User: The target is a bacterial ester cyclase.

Target sequence: MSEANKAVVRRIVEEVWNGKKHDMIDKFYAADFVNVDPSSPEVKNLEQFKQWVAVMNAGFPDEQVTIVDMVAEGDKVAKQWSAKATHTGEFMGIPPTNKKADMFGITIYRIFDGKVKECVWSYDTYGFMVQLGVIPSE

Starting nanobody, numbered sequentially along the chain: QVQLQESGGGLVQAGGSLRLSCAASGYTVSGLVTGWYRQAPGKEREFVAAILLSGATYYADSVKGRFTISRDNAKNTVYLQMNSLKPEDTAVYYCAARLVDRPFKQYWGQGTQVTVSS

In silico complex, binder last:
């Protein structure tokens, strides 16, 4: 069960995030999926999550995610991740800056019957904005 | 809750200038990503200019070199200086702002009409 749930999370990173197969979100995520992200509090359900993924991809089409570590217990998988991207598209009203950004965070998945029912996100939004030049570095 | 109030719109002859103002309340402009958008009749709203917390500025290609965005922290106000105005610049101009810790939430002003006569 825990190894099978880790395999689902690995497939999501490989196919959806790094493979840019956004049409595969419906294969990995439950229709009643719930998203919890303090940096994006308006993103709560599956359709809002798909839109969020599209916004991120439009701004950062070269994004690549690395699984740094992963632990599982019961229906939960905690993924420690890092990401590299370049700001080459419009992102939330900010024109492309061509700046490179590194980000890291943790996502906790709840997985039932091989599908993600819930995600909880924590990542460094402030550091991301500094790297994009939105917030002064000094 | 951030509130934005635009002023400075009006009627101007082609080649003329206007300065738009966006007074913010409920938050300091030094903590906001602030910008201007415009919407002509029958068209989609389009990006005009933005100023970041760092002070970096960005412009749409159609206005680059003619418009200047600036920020006055003492007056809690953002400006759009519009020079060499063309009839194609006729639109309702909207001030917009974002807090960096809530980047998906955008606040809008009510808009101010700019009309450029030929």
């Amino acid at each position: 069960m825990s190894e099978a749930n880790k395999a689902v999370v690995r497939r999501i990173v490989e196919e959806v995030w790094n493979g840019k197969k956004h049409d595969m979100i419906d294969k990995f995520y439950a229709a009643d999926f719930v998203n919890v992200d303090p940096s994006s509090p308006e993103v709560k359900n599956l359709e809002q999550f798909k839109q969020w993924v599209a916004v991120m991809n439009a701004g950062f089409p070269d994004e690549q995610v690395t699984i740094v570590d992963m632990v599982a217990e019961g229906d939960k998988v905690a993924k420690q991740w890092s990401a590299k991207a370049t700001h080459t598209g419009e992102f939330m009203g900010i024109p492309p800056t061509n700046k490179k950004a590194d980000m890291f965070g943790i996502t906790i998945y709840r997985i039932f019957d091989g599908k993600v029912k819930e995600c909880v996100w924590s990542y460094d939004t402030y550091g991301f904005m500094v790297q994009l030049g939105v917030i002064p570095s000094e | 809750q951030v509130q934005l109030q635009e002023s400075g719109g009006g009627l101007v002859q082609a080649g003329g200038s206007l300065r738009l103002s966006c007074a913010a309340s409920g938050y300091t402009v030094s903590g906001l990503v602030t910008g201007w958008y415009r919407q002509a009749p029958g068209k989609e709203r389009e990006f005009v200019a933005a100023i970041l917390l760092s002070g970096a500025t960005y412009y749409a290609d159609s206005v680059k070199g003619r418009f200047t965005i600036s920020r006055d922290n003492a007056k809690n106000t953002v400006y759009l200086q519009m020079n060499s105005l063309k009839p194609e610049d006729t639109a309702v101009y909207y001030c917009a702002a974002r807090l960096v810790d809530r980047p998906f939430k955008q606040y809008w002003g009510q808009g101010t009409q700019v009309t450029v006569s030929s």

Reply: Nothing here is measured; all structures and effects on binding are a model's predictions.

User: Could V33T, S54Y and R98P together weaken the interaction with the target?

Reply: Yes, they likely weaken it greatly, so the starting nanobody remains the parent sequence. Its Ser54, in CDR2, hydrogen-bonds to the target's backbone at Gly133 and Val134, and its Arg98, in CDR3, does so at Met92. Binder Val33, in CDR1, only grazes target Val134. The variant cannot be placed reliably, and no single swap can be blamed.

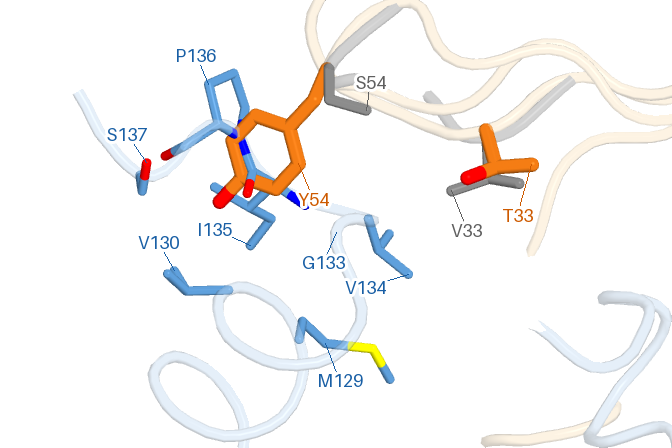
S54Y and V33T are overlaid on the parent's pose near target Gly133 to Pro136, with old side chains gray, new ones orange and target residues blue. Each close-up shows one of several predicted models, with close polar atoms joined by dashes; the description keeps to bonds found in a majority of the models.

User: Is combining S54G, Y58W and F104V deleterious to binding?

Reply: Yes, it is predicted to be highly deleterious. In the parent sequence, Tyr58 rests against target Pro95 and Thr97, and Phe104 against target Ser40, Trp52 and Val55. Valine may fall short of that patch and glycine may loosen CDR2, but the new pose is uncertain.

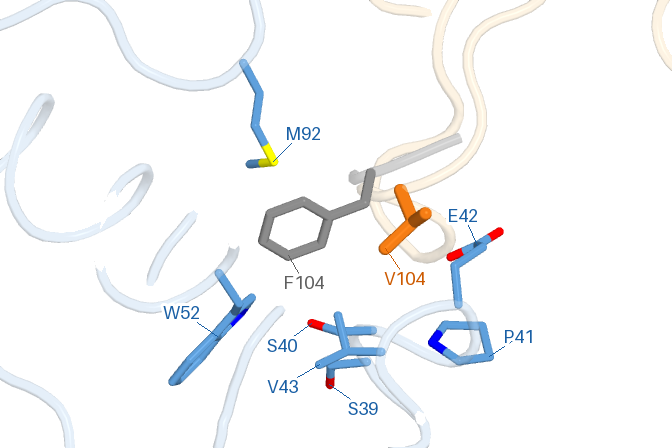
F104V is overlaid on the parent's pose near target Ser40 and Trp52.

User: How would you categorise S54D, Y58W and R98T together?

Reply: As affinity-reducing, by prediction. No dependable pose emerges, though threonine is probably too short to reach target Met92 as the binder's arginine does.

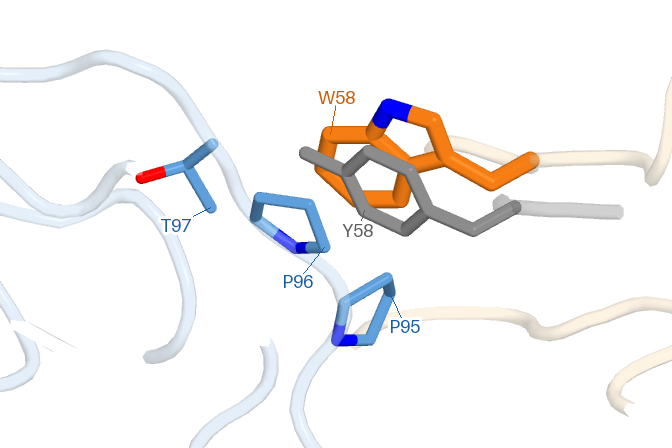
Y58W appears beside target Pro95, Pro96 and Thr97.

User: Is the variant with P103F and F104L a stronger binder?

Reply: Yes, it is modelled as stronger and becomes the parent sequence. Binder Pro103, in CDR3, touches target Met92 and Met129; Phe103 keeps those and adds Trp52, Val55, Met56 and Phe91. Binder Leu104 retains target Trp52 and Val55, trades Ser40 for Glu42 and Gln51, and makes a backbone hydrogen bond to Glu42. An aromatic ring filling a hydrophobic pocket plausibly helps, although this round does not separate the swaps.

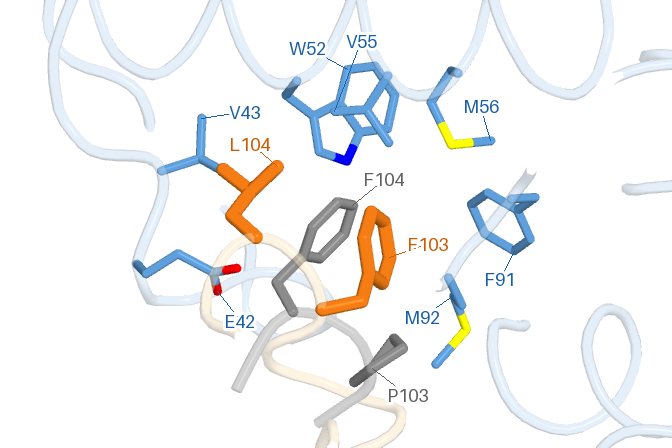
P103F and F104L are shown among target Glu42, Trp52, Met56 and Phe91.

User: Would L52Y, S54V and R98I be worth keeping?

Reply: No, predicted binding declines sharply. Binder Leu52 nestles against target Ile94 and Val134, where tyrosine may be too bulky. Valine also removes the binder's Ser54 hydroxyl, and isoleucine replaces the arginine lying along target Met92. Without a trustworthy pose, the cause stays open.

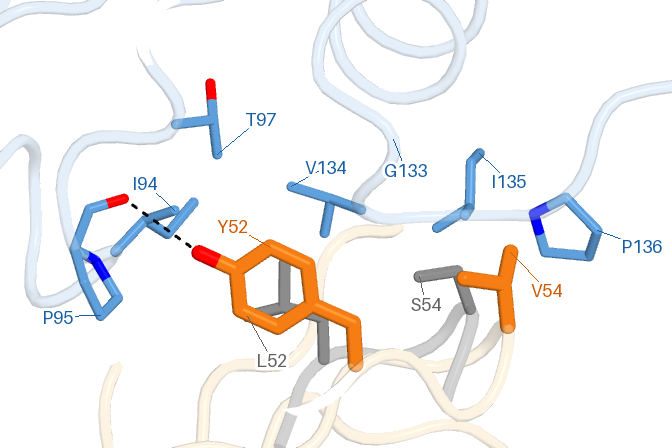
L52Y and S54V are drawn with target Ile94, Gly133 and Val134.

User: Does F103N weaken or strengthen the binder's grip?

Reply: It is expected to weaken it severely, leaving no clear pose. Small, polar asparagine is a poor substitute for a ring surrounded by the target's aromatics and methionines, so this lone swap suggests that binder Phe103 is an anchor.

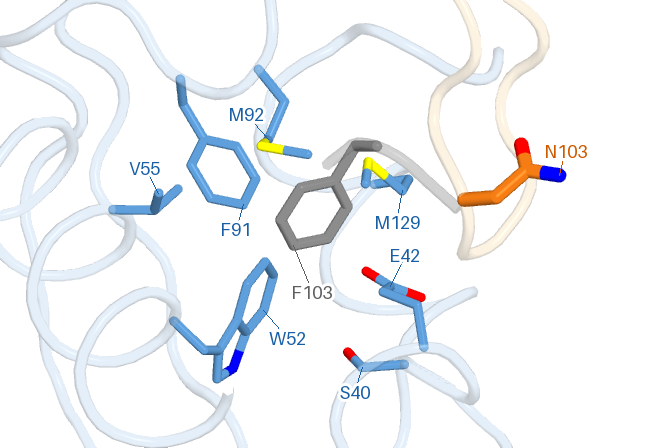
F103N appears with target Trp52, Phe91, Met92 and Met129.

User: Could R98L weaken the interaction?

Reply: Yes, it is predicted to weaken it a great deal. Binder Arg98 now simply leans on target Met92, yet with leucine, normally a good partner for methionine, the binder has no reliable placement. Arginine's length or charge may matter; that contact alone does not explain the loss.

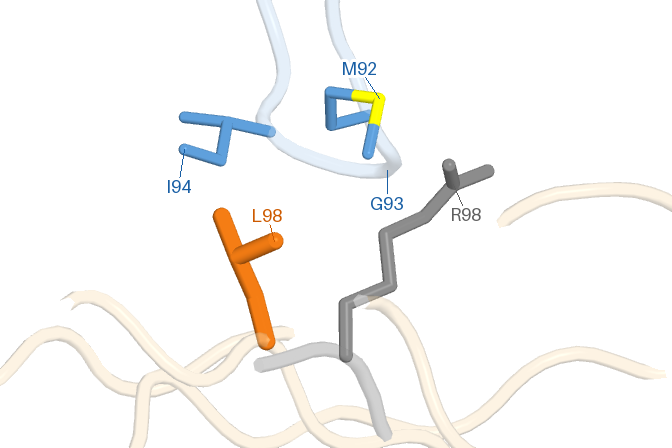
R98L is shown beside target Met92, Gly93 and Ile94.

User: Is the set L52M, L53V and L104P deleterious?

Reply: Yes, strongly so in the prediction. Binder Leu52 and Leu53 cover target Val134, while binder Leu104 hydrogen-bonds through its backbone to target Glu42. Proline lacks an amide hydrogen and could distort CDR3, but the variant's contacts are unresolved.

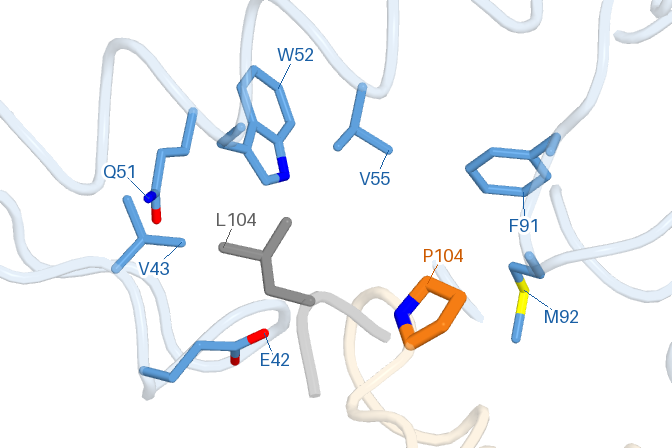
L104P is overlaid on the parent's pose near target Glu42, Gln51 and Trp52.

User: Is Y58L with R102L affinity-enhancing, affinity-reducing or neutral?

Reply: It is computed to be affinity-reducing. Binder Leu58 keeps target Ile94 and Thr97 but loses Pro95, whose ring may prefer an aromatic partner. Binder Leu102 keeps target Pro41 and adds Glu42. Meanwhile, binder Leu104 loses target Glu42, and binder Phe103 loses target Val55.

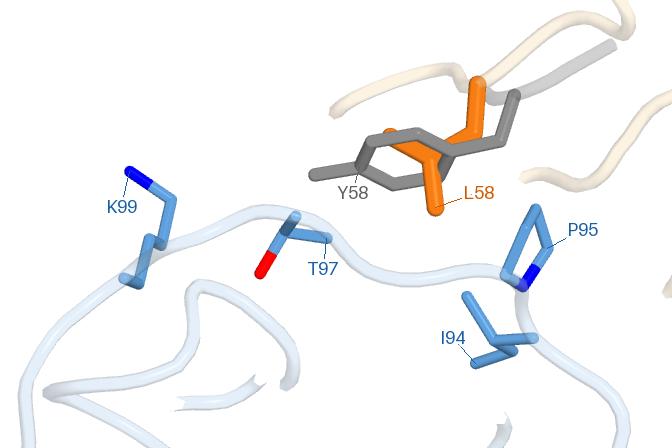
Y58L is drawn with target Ile94, Pro95 and Thr97.

User: Do L53Q and S54D make a stronger binder?

Reply: No, the variant is predicted to bind far more weakly. In the parent sequence, Leu53 and Ser54 both make backbone hydrogen bonds with target Val134, and between them cover target Val134, Ile135 and Pro136. Polar glutamine and charged aspartate may be unwelcome beside that hydrophobic stretch, though the new pose is too uncertain to confirm it.

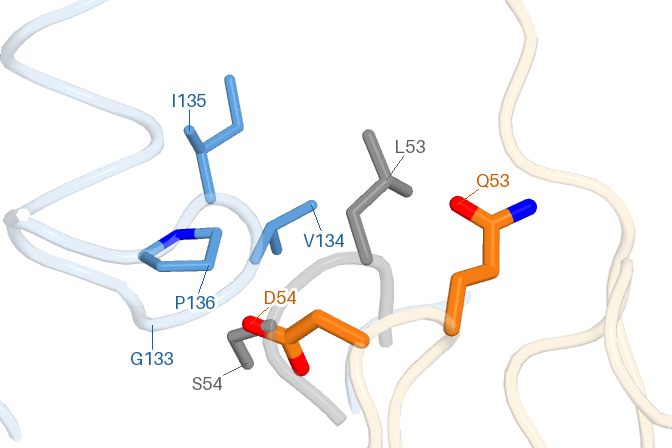
L53Q and S54D appear beside target Gly133 to Pro136.

User: Would L52V, L53P and D101N be worth keeping?

Reply: Yes, predicted binding improves, and this becomes the parent sequence. Binder Val52 keeps target Ile94 and Val134. Binder Pro53 still touches target Val134 but gives up their backbone hydrogen bond and the contact with Ile135. Binder Asn101, like the aspartate, stays peripheral. Elsewhere, binder Arg102 gains target Glu42 and binder Leu104 gains target Val43 and Gln48, while other contacts disappear. This mixed exchange does not clearly explain the gain; proline may steady CDR2.

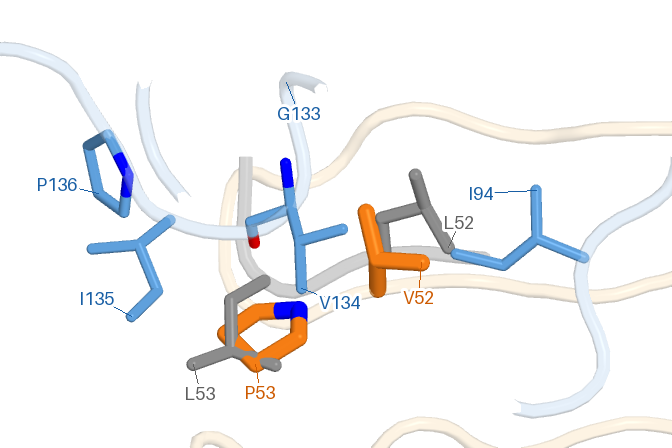
L52V and L53P are shown with target Ile94, Val134 and Ile135.

User: Does V100L weaken or strengthen the grip?

Reply: It strengthens the modelled grip and joins the parent sequence. Binder Val100 only brushes the target, whereas Leu100 settles against target Val134 and Ile135. The longer hydrophobic side chain probably closes a gap, although binder Arg102 loses target Pro41.

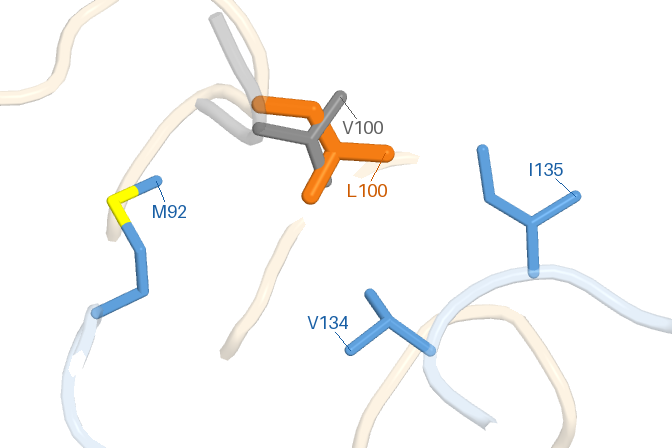
V100L appears with target Met92, Val134 and Ile135.

User: Could S54N, F103Y and L104I weaken the interaction?

Reply: Yes, a large loss is predicted. Binder Asn54 preserves serine's hydrogen bonds, and Tyr103 and Ile104 gain backbone hydrogen bonds to target Glu42, but they lose target Phe91 and Val43 respectively. Burying tyrosine's hydroxyl in a greasy pocket may be costly, though it is not tested alone.

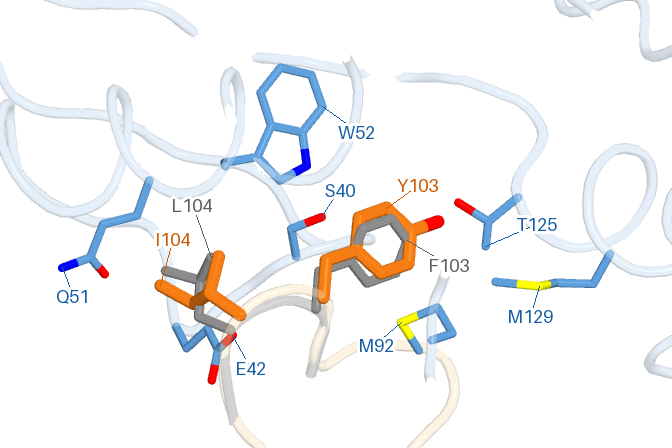
F103Y and L104I are drawn with target Glu42, Trp52 and Met129.

User: Is L99W deleterious to binding?

Reply: Yes, it is predicted to be. Both side chains merely skim target Met92, so the contacts offer no explanation.

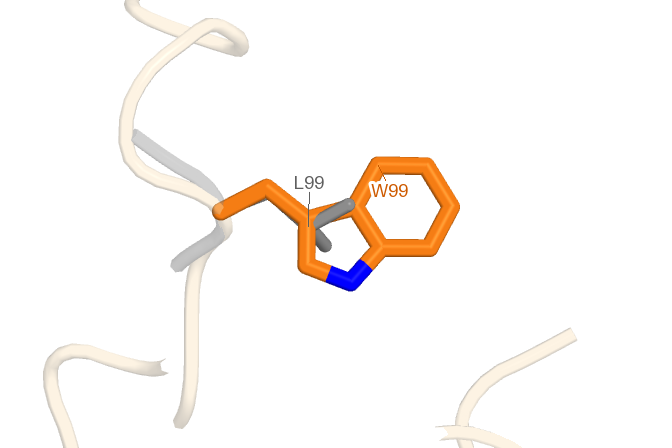
L99W is shown with no target residue close enough to draw.

User: How would you categorise Y58P with F103N?

Reply: As strongly affinity-reducing, by prediction. Binder Pro58 keeps target Pro95 but loses Ile94 and Thr97. Binder Asn103 hydrogen-bonds to target Ser40 but retains only Trp52 from the pocket, apparently a poor trade for the lost packing.

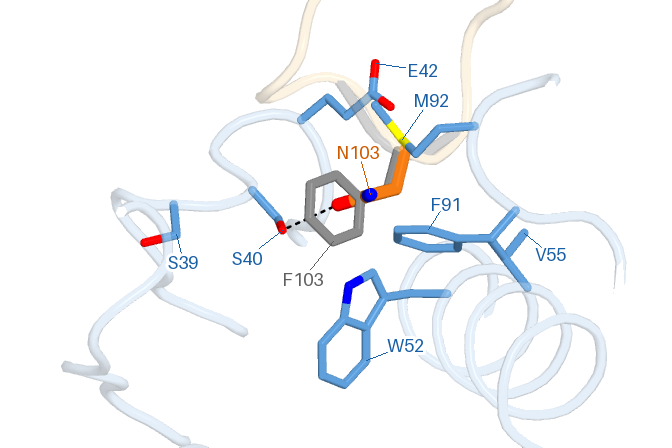
F103N appears near target Ser40, Trp52 and Phe91.

User: Is the variant with P53Y and S54A a stronger binder?

Reply: No, it is modelled as much weaker. Binder Tyr53 trades target Val134 for Ile135 and Pro136. Binder Ala54 keeps the backbone bond to target Val134 but, lacking a hydroxyl, loses the bond to Gly133. Binder Leu100 also leaves target Val134, suggesting a poorer fit around this loop.

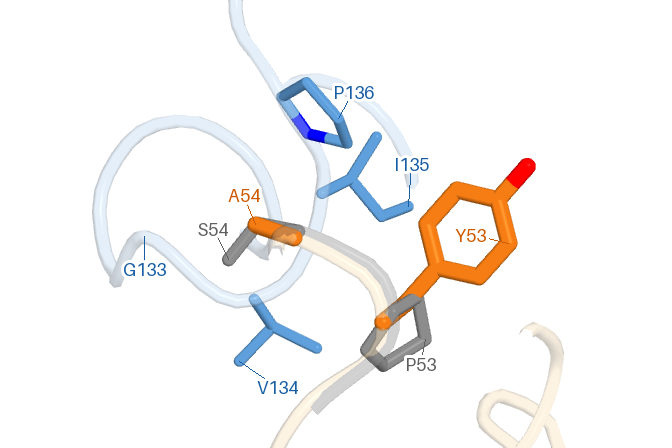
P53Y and S54A are shown beside target Gly133 to Pro136.

User: Which design comes out best, and what does this target want?

Reply: The best carries L52V, L53P, V100L, D101N, P103F and F104L. It is predicted to bind far better than the start, with a confidently modelled interface.

Its sequence: QVQLQESGGGLVQAGGSLRLSCAASGYTVSGLVTGWYRQAPGKEREFVAAIVPSGATYYADSVKGRFTISRDNAKNTVYLQMNSLKPEDTAVYYCAARLLNRFLKQYWGQGTQVTVSS

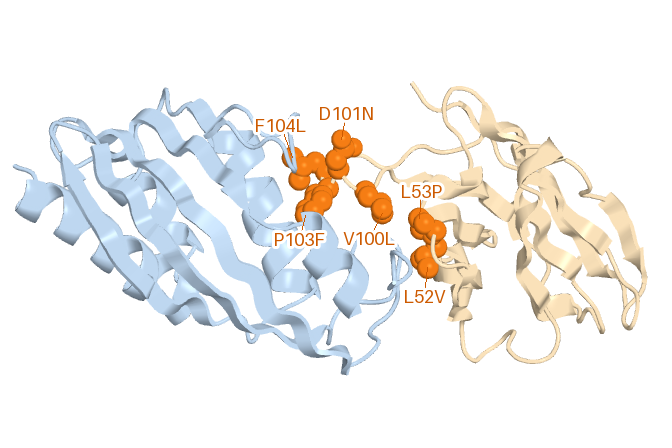
The final complex shows the target in pale blue and the binder in pale orange, with changed side chains as orange spheres.

The predictions favor a largely hydrophobic fit. In CDR3, that means binder Phe103 in the target pocket of Trp52, Met56, Phe91, Met92 and Met129, binder Leu104 beside target Val43 and Trp52, and binder Leu100 reaching target Val134 and Ile135. They also favor keeping binder Arg98 against target Met92.

In CDR2, they favor compact binder residues at 52 and 53 against target Val134, binder Ser54 bonding to the target's backbone, and the binder's aromatic Tyr58 over target Pro95, which binder Phe47 also touches.

They argue against asparagine at binder position 103, leucine at 98 and tryptophan at 99. Replacing binder Ser54 or Tyr58 also looks risky, though that evidence comes only from combined swaps.